A tryptophan projects from a helix of the target, an enoyl-ACP reductase-like protein from Actinomycetes, next to a strand whose backbone is open for pairing. A 90-residue minibinder lays its first strand along that strand and its second helix across the tryptophan. All structures and binding changes here are computed predictions, not measurements.

Target: MRERRFGRIVHNDSEVADRPPPGRSAYGAAKNAQIGLTRAWARELAPFGITVNTVAPGFIPVERHDGVPEATRESYRSTVPAGHLGAPADVAHAVSFFASPRSGFLTGQRLLVDGGRARHV

Starting binder: GDDDDVIVLIIEIKDGTLNVYAALFDEDGEVLYTMQADLAKDDGFLFSDKPYPDLPAPPATEAQRRRFARFLRENPILRRHLRELARLVQ

Predicted starting complex, target first:
């Protein structure tokens, strides 16, 4: 059986609650570079069957693994147009979508996973 | 995990760190494994069984680790760019 391999690169970029340690002046540049890399890598790697996309959780699955105070969670929930908090499963679904063999024509994209909240952050 | 498996590199900058994960998905979009990939001091990669937190899955086998390492060796531009991101994040 001939081996067919193609790759997926998925940047996970939270727009909300990213709290770098103080004194990290270059950190914002790194975040911005990751955003720009999605499009640049998508173009460079497309000839090799590799897609490059970004999943941008506007509401915190990876940022909140340590637990969030209930009052803070309720405040965030009240600003989400979808009416509920996001969960790690919502991010996992978006990653799986880009990872699918059927997603080979989707590259250079940025997908917000935030229940419509991005305009209220 | 057969010939239709998809190798995924997940790149995350969060809370002052660069995190890189490898994942393998089957043709139906189900995750087969995830593992953390750390940049080594000698520009290689160290792999651990720490999964990507948002994709629960069993740990990778040695064969799966070698397959991912081969993917990175065949795409040196990815390693160079990850190293540059790591320097900026630090």
């Amino acid at each position: 059986m001939r081996e067919r391999r193609f790759g997926r690169i998925v940047h996970n970029d939270s727009e909300v609650a990213d709290r770098p340690p103080p004194g990290r002046s270059a950190y914002g540049a790194a975040k911005n570079a990751q955003i720009g890399l999605t499009r640049a890598w998508a173009r460079e790697l497309a000839p090799f069957g590799i897609t490059v996309n970004t999943v941008a959780p506007g509401f915190i699955p990876v940022e909140r693994h340590d637990g969030v105070p209930e009052a803070t969670r309720e405040s965030y929930r009240s600003t989400v147009p979808a009416g509920h908090l996001g969960a790690p499963a919502d991010v996992a679904h978006a990653v799986s979508f880009f990872a699918s063999p059927r997603s080979g024509f989707l590259t250079g994209q940025r997908l917000l996973v935030d229940g419509g909240r991005a305009r209220h952050v | 995990g057969d010939d239709d498996d998809v190798i995924v590199l997940i790149i995350e900058i969060k809370d002052g760190t660069l995190n890189v994960y490898a994942a393998l998905f089957d043709e139906d979009g189900e995750v087969l494994y995830t593992m953390q990939a750390d940049l080594a001091k000698d520009d290689g990669f160290l792999f651990s069984d720490k999964p990507y937190p948002d994709l629960p899955a069993p740990p990778a086998t040695e064969a799966q680790r070698r397959r991912f390492a081969r993917f990175l060796r065949e795409n040196p531009i990815l390693r160079r760019h990850l190293r540059e991101l790591a320097r900026l994040v630090q």

Binder residues 7, 9 and 11 form backbone hydrogen bonds with target R8, V10 and N12, and binder H81 meets the tryptophan, W41. Each mutant is compared with its parent, the best design so far.

L85->Y is predicted to weaken binding. In the binder's second helix, leucine rests against target L37, whereas tyrosine also reaches H11, Q34 and W41. However, binder I11 loses its hydrogen bond to target Q34, and binder I13 leaves target Y27. The ring may gain its contacts by crowding the neighboring strand.

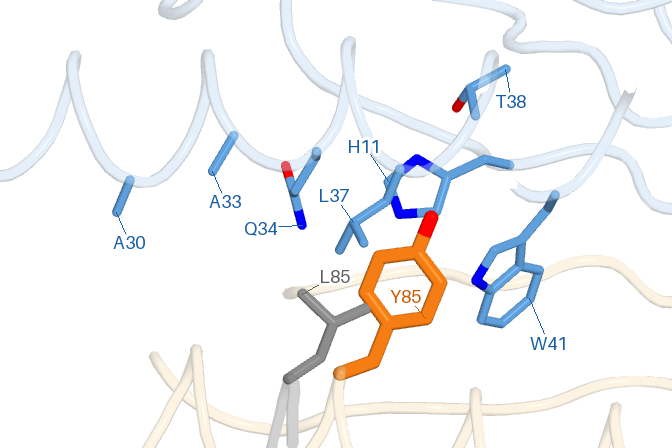
L85->Y near target H11, Q34, L37 and W41, with the old side chain gray, the new one orange and target residues blue. Throughout, dashed lines are the polar contacts of just the one model drawn; the discussion ignores those that don't recur across predictions.

D54->G is expected to improve binding. This binder loop position only grazes the target around P88 and A92, with either residue. Elsewhere, binder I10 and Y52 gain contact with target V95, although binder G16 loses a hydrogen bond to target R24. Removing a charge beside a nonpolar surface, or freeing the backbone, may let the loop settle. This mutant becomes the parent.

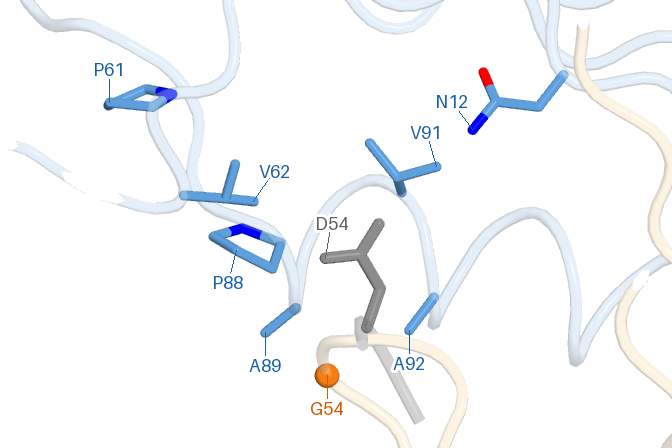
D54->G near target P88, A89, V91 and A92.

Here is what L9->F, I13->A and L78->Y together do: they sharply lower predicted affinity. Binder F9 keeps the strand pairing but loses side-chain contact with target I9. Binder A13 gives up isoleucine's hold on target Y27, A30, K31 and Q34. Binder Y78 reaches target I9 and I50, but the whole binder shifts. Lost nonpolar contact is a plausible cause, though no edit can be singled out.

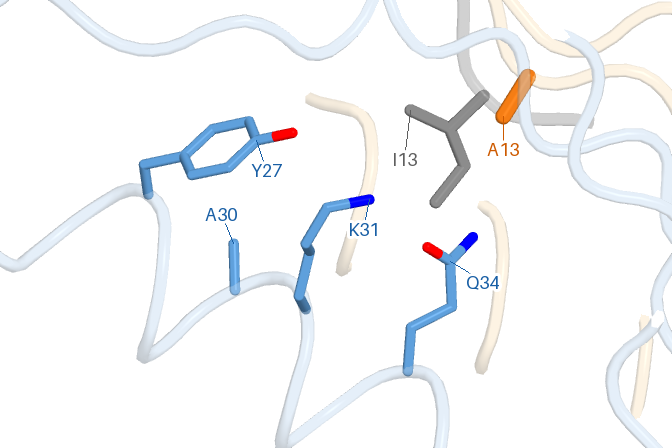
I13->A near target Y27, A30, K31 and Q34.

The predicted outcome for I11->Q, I13->F and V89->D, relative to the parent, is a large loss. Binder Q11 hydrogen-bonds to target H11 but no longer touches I9 or W41. Binder F13 retains target K31 and Q34 while losing Y27 and A30, and binder D89 drops the backbone bond to target R24. The new polar contact appears a poor exchange for so much lost packing.

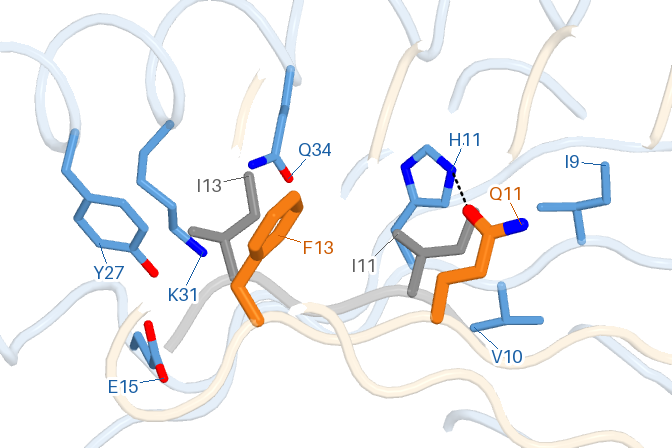
I11->Q and I13->F near target I9, H11, Y27, K31 and Q34.

Y52->F has essentially no effect on modelled binding. Without its hydroxyl, this binder loop residue cannot hydrogen-bond to target N12, but the ring lies against N12, V91 and V95. The hydroxyl therefore seems dispensable when the ring remains. The parent keeps tyrosine.

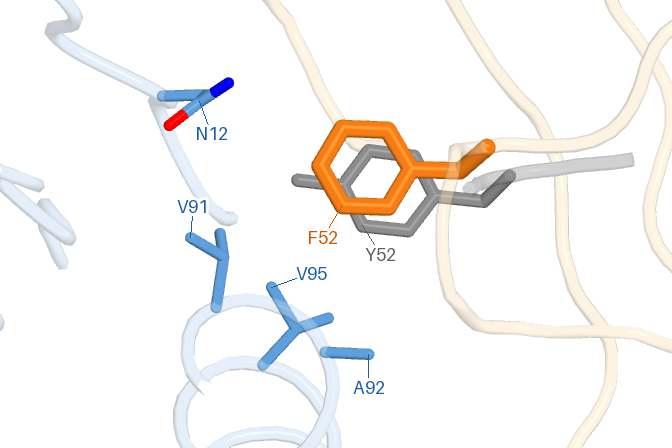
Y52->F near target N12, V91 and V95.

L85->Y, now in the parent carrying G54, is expected to weaken binding. Tyrosine keeps leucine's contacts with target Q34 and L37, adds H11 and W41, and hydrogen-bonds to Q34. Meanwhile, binder I11 loses its contacts with target Q34 and W41, and binder I13 loses packing against Q34. Again, the ring seems to compete with its own neighbors.

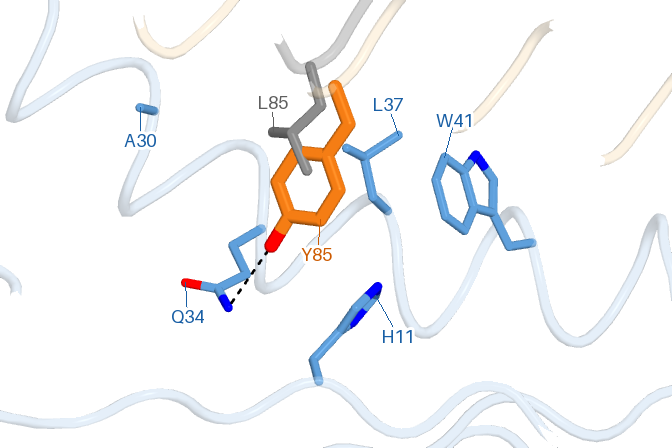
L85->Y near target H11, Q34, L37 and W41.

Combining I7->L, N75->R and L88->Q lowers predicted affinity. Binder L7 preserves the backbone pairing with target R8. Binder R75 merely brushes target R4, a like charge, and binder Q88 loses leucine's snug contact with target A30. Binder F71 also parts from target I50. A polar group may suit the surface around A30 poorly, but the edits are not tested separately.

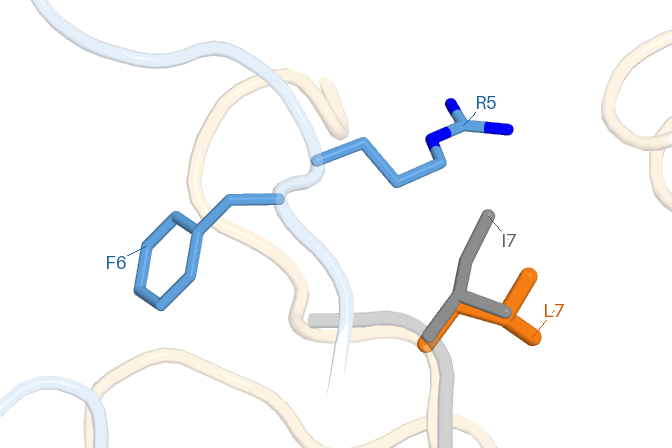
I7->L near target R5 and F6.

For Y52->E, the computed outcome is a large loss. Glutamate hardly reaches target N12, and both the hydrogen bond and the contact with target V95 disappear. Since phenylalanine is tolerated here, the likely problem is replacing a ring with a charge beside nonpolar side chains.

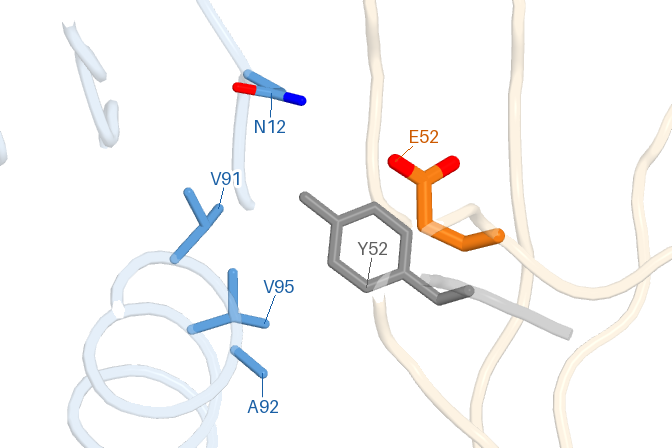
Y52->E near target N12, V91 and V95.

Together, I11->P, F71->Y and E74->R improve predicted binding. Proline has no amide hydrogen, and binder P11 loses the backbone bond to target V10, along with contacts to Q34 and W41. It still pairs with target N12 and nestles against I9 and H11. In the binder's first helix, Y71 trades contact with target I50 for a hydrogen bond to the backbone of F6, while position 74 makes no lasting contact with either residue.

The binder's second helix also gains nonpolar contacts, I77 with target L45 and F48, and L78 with target I50. These may contribute, but the credit belongs to the set. All three edits are carried into the new parent.

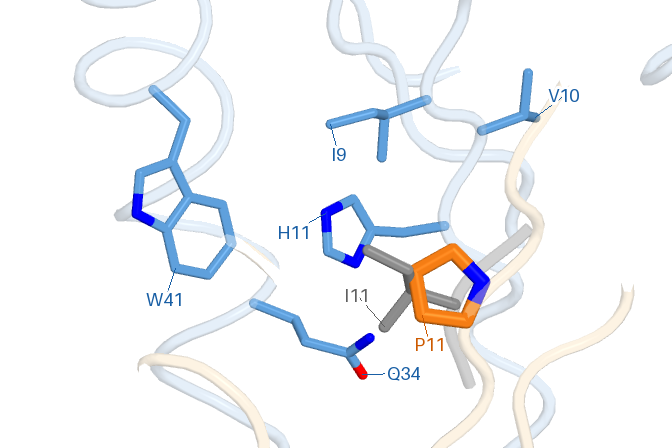
I11->P near target I9, V10, H11, Q34 and W41.

L78->G is expected to weaken binding. Binder L78 covers target I9 and I50, whereas glycine only skims F6. Removing the side chain probably leaves a gap over this hydrophobic patch, and glycine may also loosen the helix.

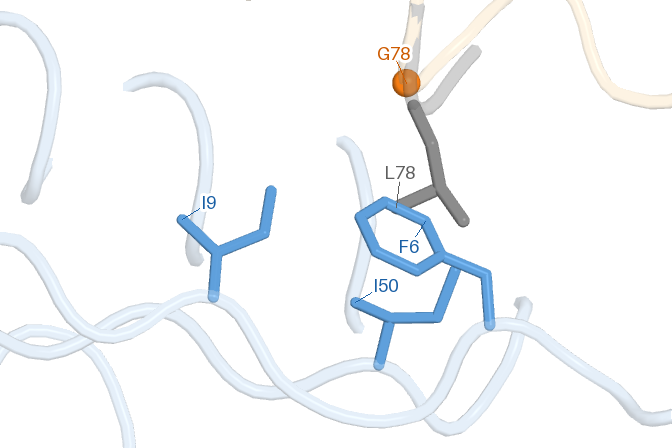
L78->G near target F6, I9 and I50.

V6->P sharply lowers predicted affinity. At the start of the binder's first strand, valine touches target F6, R8 and P101, but proline keeps only P101. Farther away, binder I10 and Y52 both lose target V95. Proline's constrained backbone may disturb how the strand lies along the target.

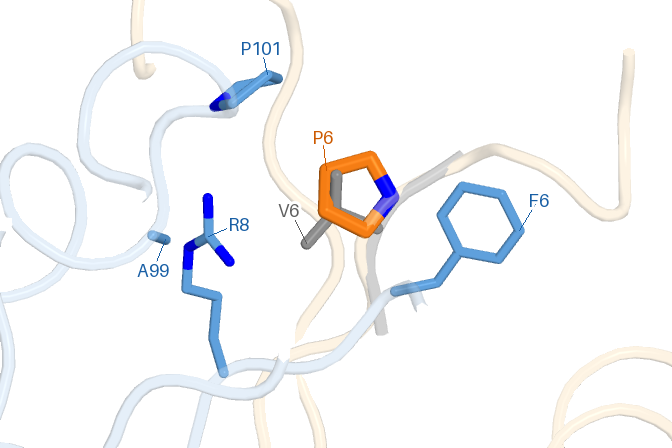
V6->P near target F6, R8 and P101.

The predicted result of I7->V, H81->L and L85->Y is a loss. Binder V7 keeps its pairing and adds contact with target R4. Binder L81 touches target W41 and L45, but gives up histidine's contact with I9 and its hydrogen bond to H11. Binder Y85 now bonds to target H11, while binder L78 leaves target I9 and I50. The helix seems less well seated, though the blame cannot be divided.

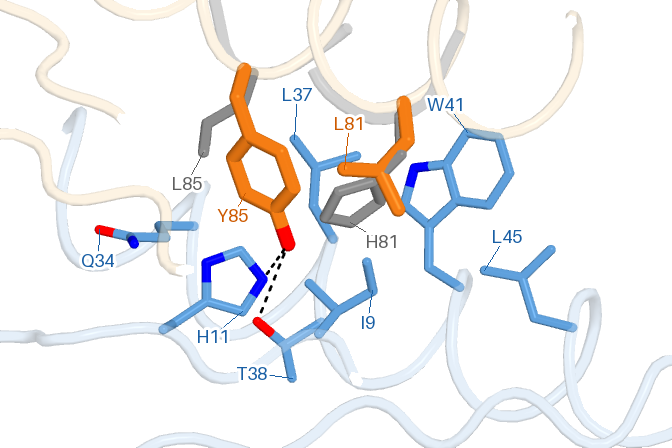
H81->L and L85->Y near target I9, H11, Q34, W41 and L45.

I13->H greatly weakens modelled binding. In this parent, binder I13 only lightly touches the target, and histidine adds a hydrogen bond to target K31. Yet binder Y71 loses its bond to target F6, and binder H81 loses target I9 and its bond to H11, bonding to W41 instead. The local contacts do not explain the loss, so these distant changes may matter more.

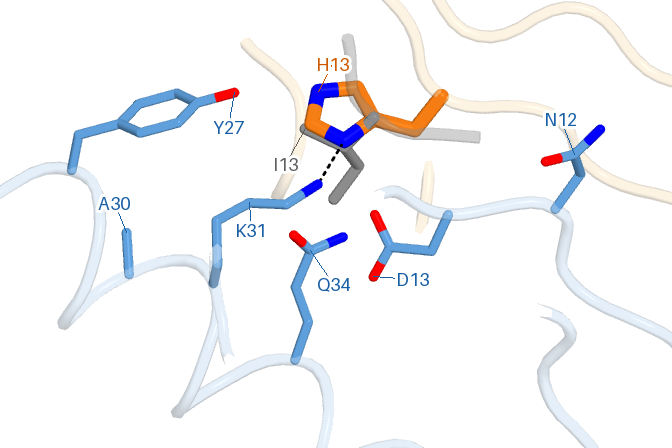
I13->H near target Y27, A30, K31 and Q34.

P11->I, K14->R and L85->Y together are expected to weaken binding greatly. Binder I11 regains the backbone bond to target V10 and contact with W41, while binder R14 finds no stable partner. Binder Y85 spreads over target H11, Q34, L37 and W41, and binder H81 loses H11. Tyrosine may displace the histidine, so this mutant does not isolate the value of proline.

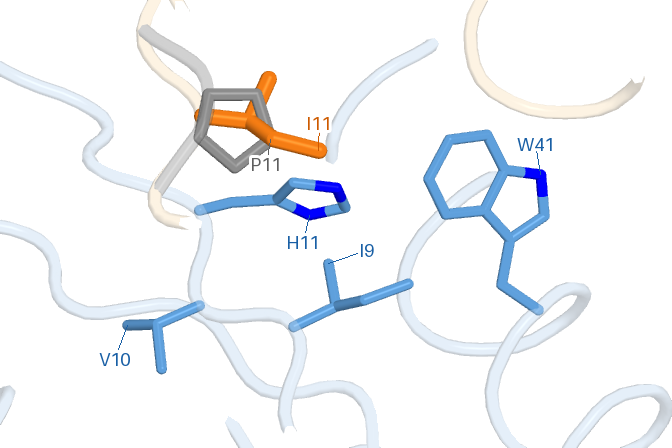
P11->I near target I9, V10, H11 and W41.

I10->V lowers predicted affinity steeply. Shorter by a single carbon, this binder strand residue now scarcely reaches target V95. Binder H81 also exchanges target I9 and H11 for hydrogen bonds to W41 and E44. Isoleucine's extra reach may help hold the wider interface in position.

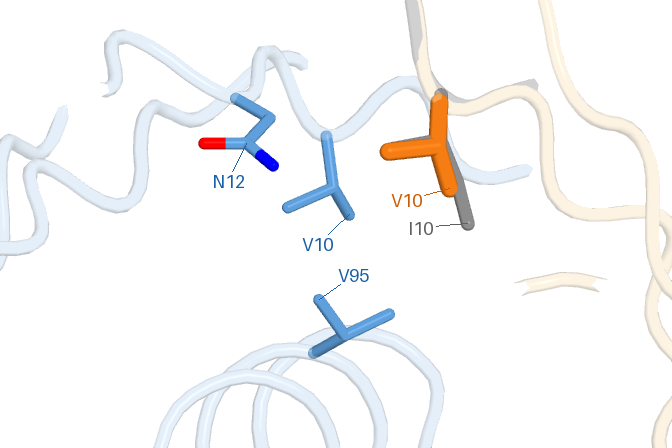
I10->V near target V10, N12 and V95.

With V6->P, I10->V and E27->A combined, the computed outcome is a large loss. Binder P6 loses target R8, binder V10 falls short of target V95, and binder loop position 27 remains at the fringe of target P101. The first two edits are each very unfavorable alone, so little can be inferred about alanine.

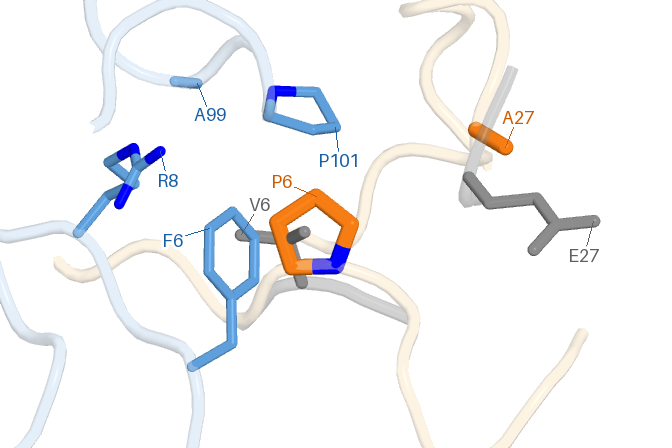
V6->P and E27->A near target F6, R8, A99 and P101.

The best design carries D54->G, I11->P, F71->Y and E74->R. It is predicted to bind far better than the starting binder, and its interface is modelled with confidence.

Final binder: GDDDDVIVLIPEIKDGTLNVYAALFDEDGEVLYTMQADLAKDDGFLFSDKPYPGLPAPPATEAQRRRFARYLRRNPILRRHLRELARLVQ

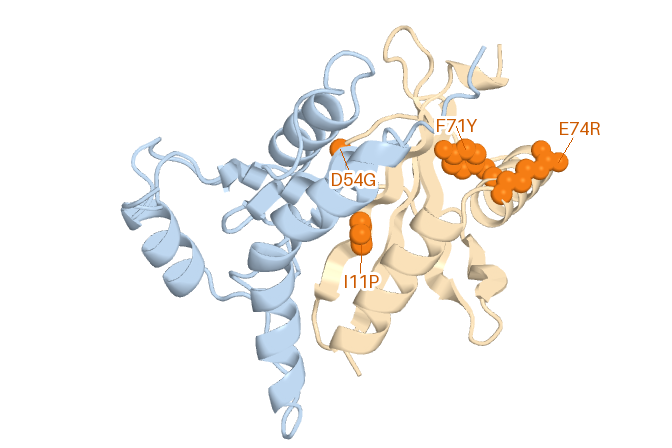
The final complex, with the target pale blue, the binder pale orange and side chains that differ from the start as orange spheres.

For this target, the predictions favor a binder strand paired with target R8, V10 and N12 and flanked by well-fitted nonpolar side chains. Binder position 6 suits valine against target F6, R8 and P101. Position 10 needs isoleucine's reach to target V95, and position 52 an aromatic ring beside it. Glycine is favored at binder position 54, and P11, Y71 and R74 are supported as a group.

In the binder's second helix, the favored arrangement places I77 and L78 over target L45, F48, I9 and I50, with H81 and L85 against target H11 and W41. The predictions argue against binder proline at 6, valine at 10, histidine at 13, glutamate at 52, glycine at 78 and tyrosine at 85. A side chain that adds contacts of its own can still be unfavorable when other residues lose theirs.